Shaping a minibinder against TsaE

The target was the tRNA threonylcarbamoyladenosine biosynthesis protein TsaE: MVSSRSSTHATRRSGSGAPVTTTLPDEVSNSAAETERAGMHLGERLRAGDVVLLTGELGAGKTTYVRGVAQGAGSKAPVASPTFQLVRLYPGRVQLAHIDLYRVENSSELRDLGLEELAQQGAVVVEWGERLAVDDAARIEFEHLGGDRRLIRTIRDLSHR

The starting design was an 84-residue minibinder: MSEEELLEEFREIFEELFEKGSPLLILAELGDFIEDAPPEFRESLADALEEMAEEARKTRGFSESSLRLIRESARDIREERRSQ

Folding the sequences together gives this model.
């Protein structure tokens, strides 16, 4: 049975008999600005110890999303061009470590890199994180939908609060 | 601040971070140091980063994968020096 729901006039009455949905919402972004705003909403929720794994093809919006995440985490640092670094730290309300694993070939390199130490200092967001097995990590998948449209799917949300 | 003074501070920070055993922390903090430094010193700082990582690999148990990633970062720094 299809629940035709999303109507904004559907001011739900408390206590209706409708089943409780457990589906996390997908977001469709129509621009880089919308993708960045979606990242900002996640960033506002980050706390020290949070790990977020981003997956998706090249050009699917992951880096633009991270720019928003840094803003939401309270970064005071100016937006910078891509750098020579594998990892970039953004101080703020919570420190955000942005890691890009595109070049990393195997998981043993990650153990040597000290990911755990970064997670103790703040929040960590990882591009190309599909090879990581981090318990309780949030996982967000990105798909290119053509043109400027991107699908942003929360596969697993932040594990605490 | 002179190049020599920058290099001395850079080396002190590397040693401090190396004691923590975190190559990601080394790259993050020293990458920021290099980015904030005058652009004409970036090549010297990249050379210092690579030299210290190589010595740490030889004598103090720094892993080969950590060294490789630091070498890649140093190369990227050198390639951008003329535009910064």
């Amino acid at each position: 049975m299809v629940s035709s729901r999303s109507s904004t006039h559907a001011t739900r009455r408390s206590g209706s008999g409708a089943p409780v949905t457990t589906t996390l919402p997908d977001e469709v972004s129509n621009s880089a600005a919308e993708t960045e705003r979606a990242g900002m909403h996640l960033g506002e929720r980050l706390r020290a110890g949070d790990v977020v794994l981003l997956t998706g093809e090249l050009g699917a919006g992951k880096t633009t999303y991270v720019r928003g995440v840094a803003q939401g985490a309270g970064s005071k640092a100016p937006v910078a061009s891509p750098t020579f670094q594998l990892v970039r730290l953004y101080p703020g309300r919570v420190q955000l470590a942005h890691i890009d694993l595109y070049r990393v070939e195997n998981s043993s390199e990650l153990r040597d890199l000290g990911l755990e130490e970064l997670a103790q200092q703040g929040a960590v967001v990882v591009e190309w994180g599909e090879r990581l097995a981090v318990d309780d990590a949030a996982r967000i998948e990105f798909e290119h939908l053509g043109g400027d449209r991107r699908l942003i799917r929360t596969i697993r949300d932040l594990s605490h609060r | 601040m002179s190049e020599e003074e920058l290099l001395e501070e850079f080396r002190e920070i590397f040693e401090e971070l190396f004691e923590k055993g975190s190559p990601l922390l080394i790259l993050a903090e020293l990458g920021d140091f290099i980015e904030d430094a005058p652009p004409e010193f970036r090549e010297s700082l990249a050379d210092a980063l690579e030299e210290m990582a190589e010595e740490a690999r030889k004598t103090r148990g720094f892993s080969e994968s950590s060294l490789r990633l630091i070498r890649e970062s140093a190369r990227d720094i050198r390639e951008e020096r003329r535009s910064q």

The site on TsaE combined nonpolar side chains, including F84, L86, V87, L113 and L118, with charged ones such as R88, R103, E109 and D112. The starting binder met it mainly with helices 2 and 4. All structures and binding effects described here were calculated, and confirming them would take experiments. Each candidate carried swaps chosen by a script and was compared with the incumbent, the best design up to that point.

The first candidate made L24→V and L27→K in binder helix 2. L24 had nestled among the target's L86, V87, L113, G114, L115 and L118, while L27 touched its L86. Predicted affinity fell, and the starting design stayed. No reliable pose emerged, but shortening one leucine and replacing the other with a charge plausibly suited this greasy surface poorly.

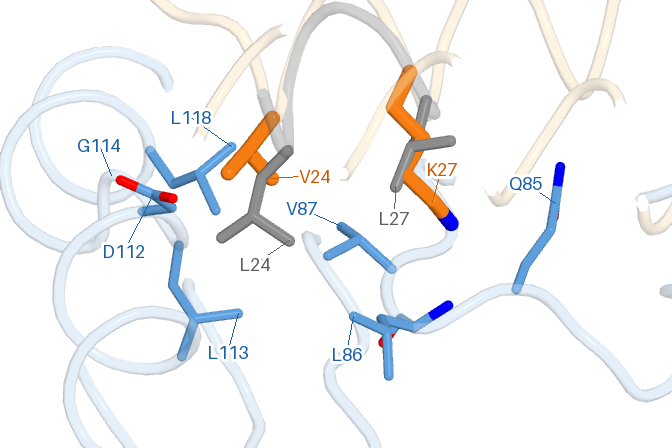
L24→V and L27→K near target L86, V87, L113 and L118, with old side chains in gray, new ones in orange and target residues in blue. Only one of the repeated predictions is pictured each time, with dashes for its possible hydrogen bonds; the description keeps to bonds found in a majority of the models.

Next came P23→A and E35→A, also in helix 2. P23 had rested on target L113, and E35 had formed a salt bridge with target R88. The calculation strongly favored this candidate, which became the incumbent. A23 only grazed L113, A35 settled against target P82, and binder E80 gained contact with target F84. Alanine suits helices and, unlike proline, has a backbone NH, so the helix may have seated better, though neither swap could be credited alone.

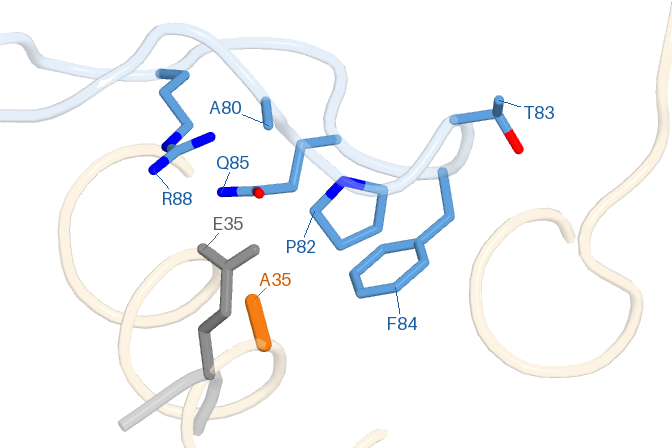
E35→A with target P82, F84, Q85 and R88.

R42→F in helix 3 was paired with E80→K in helix 4. R42 had brushed target P82 and F84, and E80 had lain against F84. The modelled interaction got weaker. The binder shifted, F42 found no lasting partner, and although K80 still touched F84, binder I34 no longer did. The added ring apparently offered nothing to offset the disturbed packing.

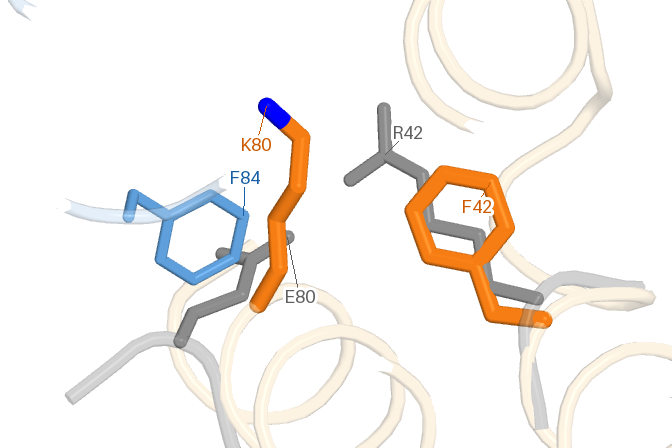
E80→K and R42→F around target F84, with the old binder laid onto the new pose.

Another candidate combined G21→R, at a loop position with no stable target contact, and L24→N. L24 had been surrounded by target L110, L113, G114, L115 and L118, its backbone hydrogen-bonded to that of L113. The pair was predicted to be severely damaging. The binder could not be placed with confidence, but a polar amide among so many leucines was a likely culprit.

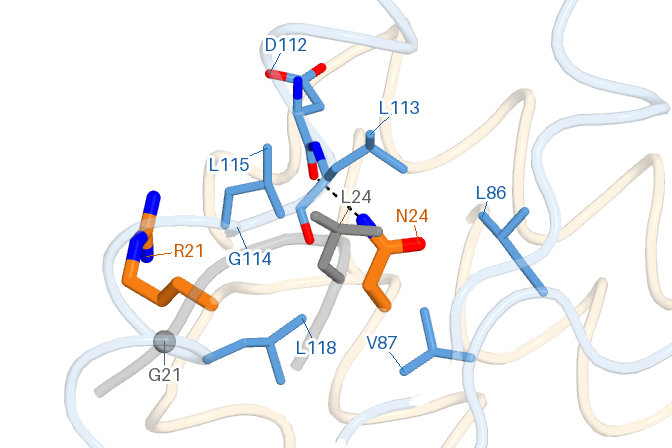
L24→N and G21→R near target L113, G114, L115 and L118.

In helix 4, S65→H and E80→D changed a serine hydrogen-bonded to target E109 and the glutamate beside target F84. This candidate was expected to be a weaker binder. H65 kept the bond and also leaned on E109, while D80 stayed on F84 and added a hydrogen bond to target T83. These contacts did not explain the decline.

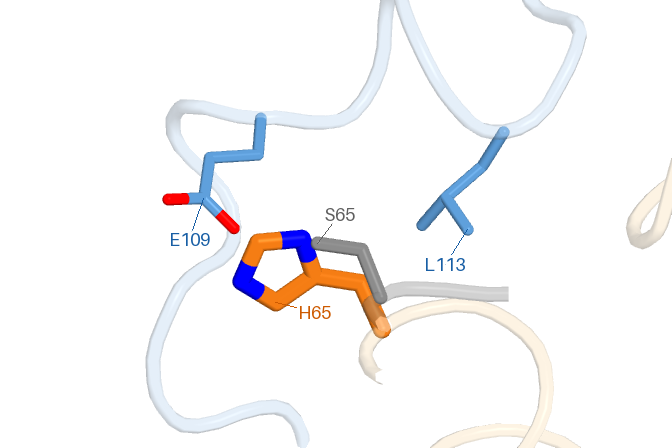
S65→H beside target E109 and L113.

S65→D came with D76→L, further along the same helix. S65 had bonded to target E109, while D76 had touched target F84 and formed a salt bridge with R103. Predicted affinity rose sharply, and both swaps joined A23 and A35 in the new incumbent. D65 lay against target L110 and R111 and hydrogen-bonded to the R111 backbone. L76 contacted target F84, L86 and R103, and binder S22 gained a bond to the backbone of target G114. Aspartate readily accepts bonds from backbone NH groups, and leucine may have covered nonpolar surface worth more than the salt bridge. Either or both could have driven the gain.

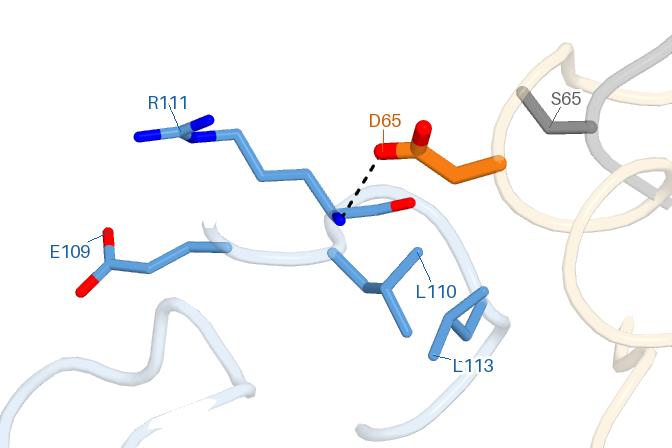
S65→D with target E109, L110, R111 and L113.

D65→Y and R68→L then altered the aspartate at target L110 and R111, along with an arginine that also touched L110. The calculation strongly disfavored the result. Y65 lay against target E109 instead, L68 hardly reached that residue, and binder S22 and A23 lost their hydrogen bonds to the target backbone. The bulky ring probably could not reproduce the close polar fit of aspartate.

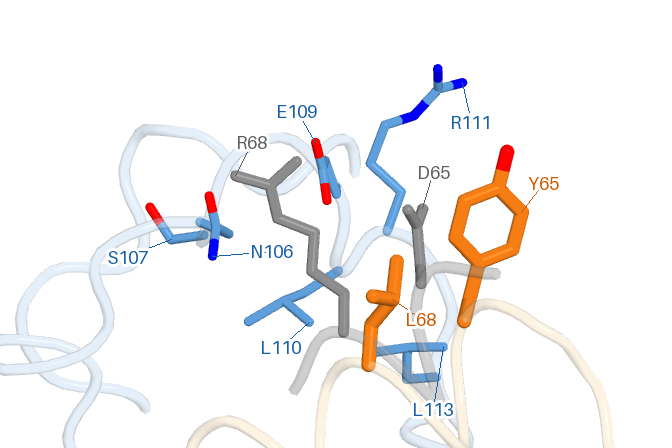
D65→Y and R68→L near target E109, L110 and R111.

R42→Y and S83→A changed two peripheral binder residues: R42 had skimmed target F84, and S83, in helix 4, had no consistent partner. Predicted affinity fell. Y42 did sit against F84, and binder R68 formed a salt bridge with target E109, but the bonds from S22 and A23 to target G114 and L113 disappeared. Those losses may have outweighed the gains.

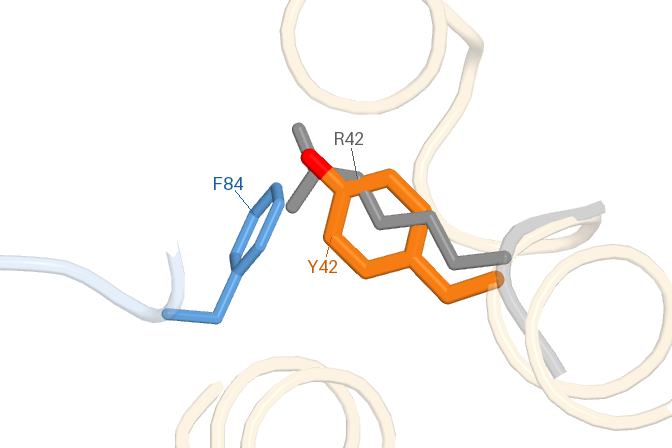
R42→Y beside target F84.

A28→G and L76→Q involved both interface helices. A28 had rested on target V87 and L89, and L76 on target F84, L86 and R103. The modelled interaction got much weaker. G28 scarcely reached its former partners, and Q76 kept F84 and R103 but lost L86. Both swaps reduced nonpolar contact, and glycine may also have loosened helix 2.

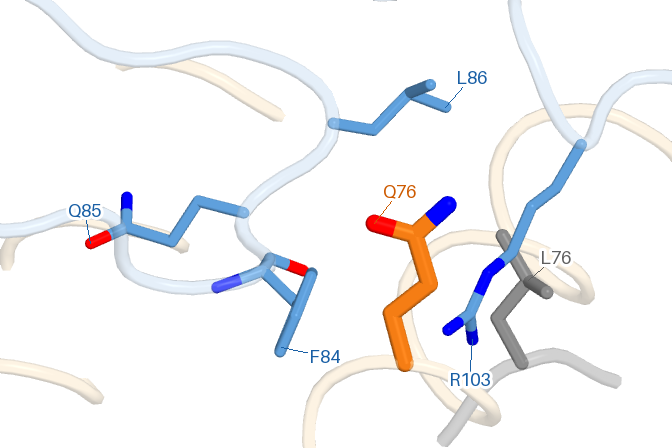
L76→Q with target F84, L86 and R103.

D65→N was tried with R75→E in helix 4. D65 had bonded to the backbone of target R111, while R75 had bonded to the backbone of target R103 and paired with its E105. This was expected to be a far weaker binder. N65 hydrogen-bonded to target D112 instead, and E75 made no lasting contact. Placing an acid near E105 was probably unfavorable, and removing the charge at binder position 65 may have added to the cost.

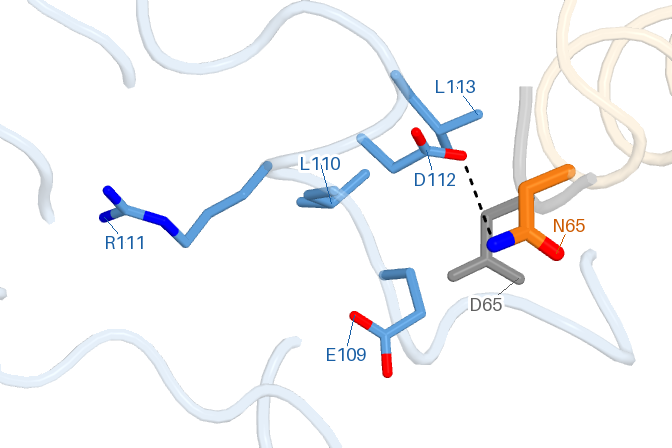
D65→N near target L110, R111 and D112.

L27→F and E80→D replaced a leucine touching target V87 and a glutamate that lay on target F84 and hydrogen-bonded to T83. The calculation disfavored the pair. F27 had no stable partner, D80 kept only F84, and the S22 and A23 bonds were lost. The ring may have fitted poorly where leucine had sat, and the shorter acid may have lacked reach in this pose.

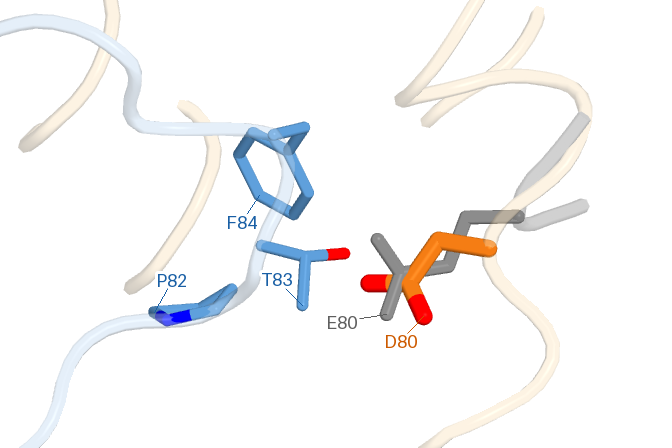
E80→D with target P82, T83 and F84.

L25→V in helix 2 accompanied D65→S, a return to the original serine. L25 had touched target L118 and Q121, and D65 had engaged target L110 and R111. Predicted affinity fell steeply. V25 met target E117 instead, while S65 went back to bonding target E109 and touched L113. This fitted a real contribution from the aspartate, although the lost leucine packing could also have been responsible.

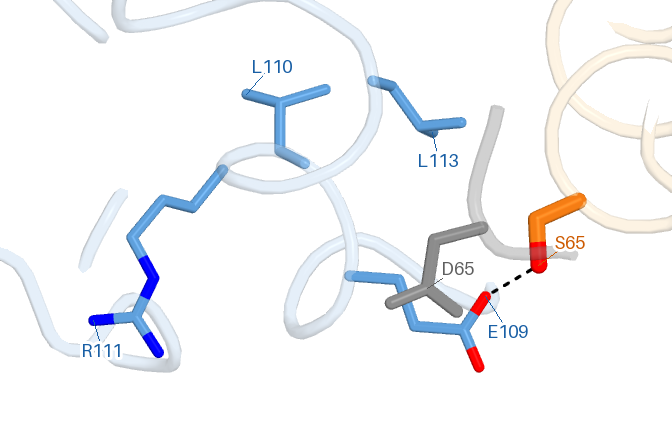
D65→S among target E109, L110, R111 and L113.

L76→F and E79→D changed neighbors on helix 4. L76 had covered target F84, L86 and R103, and E79 had formed a salt bridge with R103. The swaps were predicted to be tolerated, with essentially no change, so the incumbent stayed. F76 kept the same partners, while D79 only brushed R103. Position 76 seemed to accept another large hydrophobe and the salt bridge seemed dispensable, unless opposing effects cancelled.

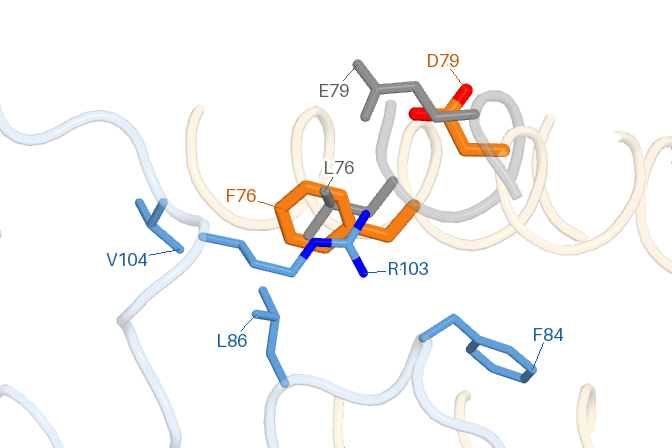
L76→F and E79→D with target F84, L86, R103 and V104.

A23→F was combined with S63→H in the loop before helix 4. A23 had shared a backbone hydrogen bond with target L113, and S63 had bonded to the backbone of target D112. The modelled interaction got weaker. H63 bonded to D112 and spread across target D112, L113 and G114, but F23 made no steady contact and binder S22 let go of G114. Larger side chains may have crowded this target loop.

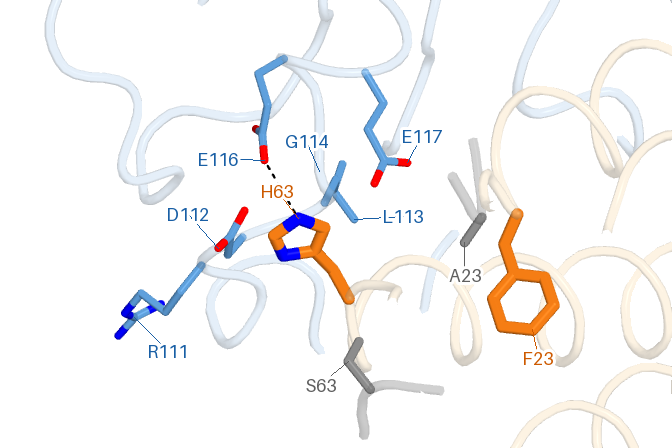
S63→H and A23→F near target D112, L113 and G114.

L25→I and L27→N replaced helix 2 leucines, the former touching target L118 and Q121 and the latter target V87. The combination was predicted to be highly damaging. I25 kept L118 and traded Q121 for target E117, while N27 made only glancing contact with target L86 and V87. An amide probably served that nonpolar patch poorly, and isoleucine's branching may have altered the fit.

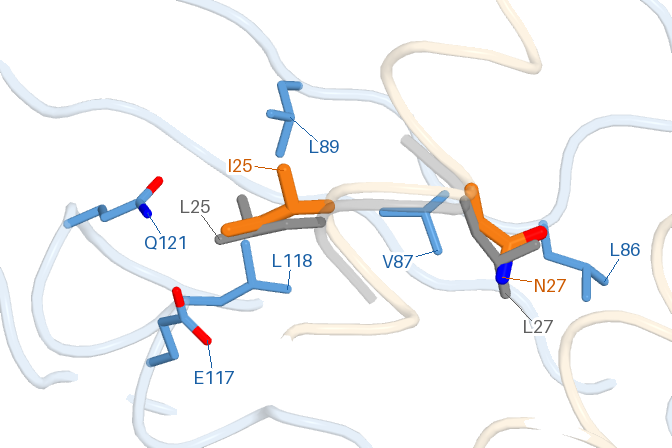
L25→I and L27→N with target L86, V87, E117, L118 and Q121.

L30→G and A35→V also fell in helix 2. L30 had no regular target contact, whereas A35 sat against target F84. The calculation heavily disfavored this candidate and gave no trustworthy pose. Glycine may have destabilized the binder's own fold, or valine may have crowded F84, but there were no contacts to decide between these ideas.

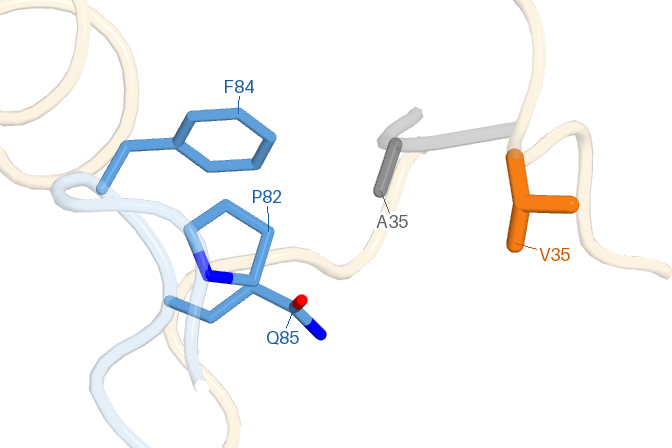
A35→V near target P82, F84 and Q85, with the variant laid onto the earlier design's pose.

The best design carried P23→A, E35→A, S65→D and D76→L. It had a confidently modelled interface and was expected to be a much stronger binder than the start. Its sequence was: MSEEELLEEFREIFEELFEKGSALLILAELGDFIADAPPEFRESLADALEEMAEEARKTRGFSEDSLRLIRESARLIREERRSQ

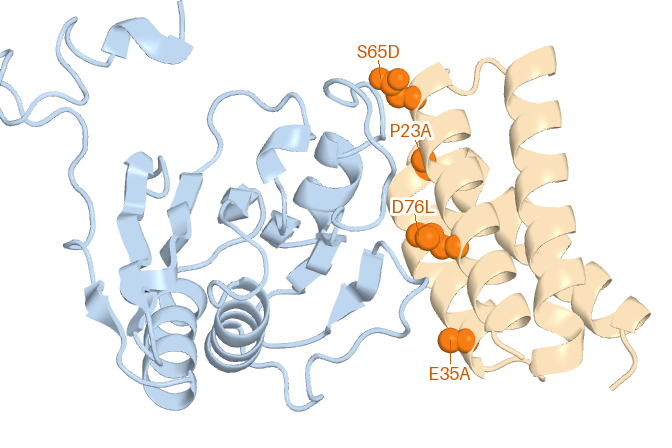
The whole final complex, with the target in pale blue, the binder in pale orange and side chains that differ from the start as orange spheres.

Against TsaE, the predictions favored a nonpolar center spanning two binder helices, though paired swaps left each residue's share uncertain. On helix 2, that meant leucine at 24 among target I99, L113, L115 and L118, with leucines at 25 and 27 and alanine at 28 covering target L118, V87 and L89. On helix 4, it meant leucine or phenylalanine at 76 against target F84 and L86. Binder I34, A35, I77 and E80 also gathered around F84, and L69 lay between target L86 and L113.

Around that center, the predictions favored alanines at binder positions 23 and 35, and short polar side chains bonding to the target backbone from R111 to G114, notably aspartate at 65 and serines at 22 and 63. They also favored keeping arginine at 75 opposite target E105. The changes to avoid, by the same calculations, were smaller or polar residues at the interface leucines, glycine within helix 2, an acid facing target E105, and bulky groups at binder positions 23, 63 and 65.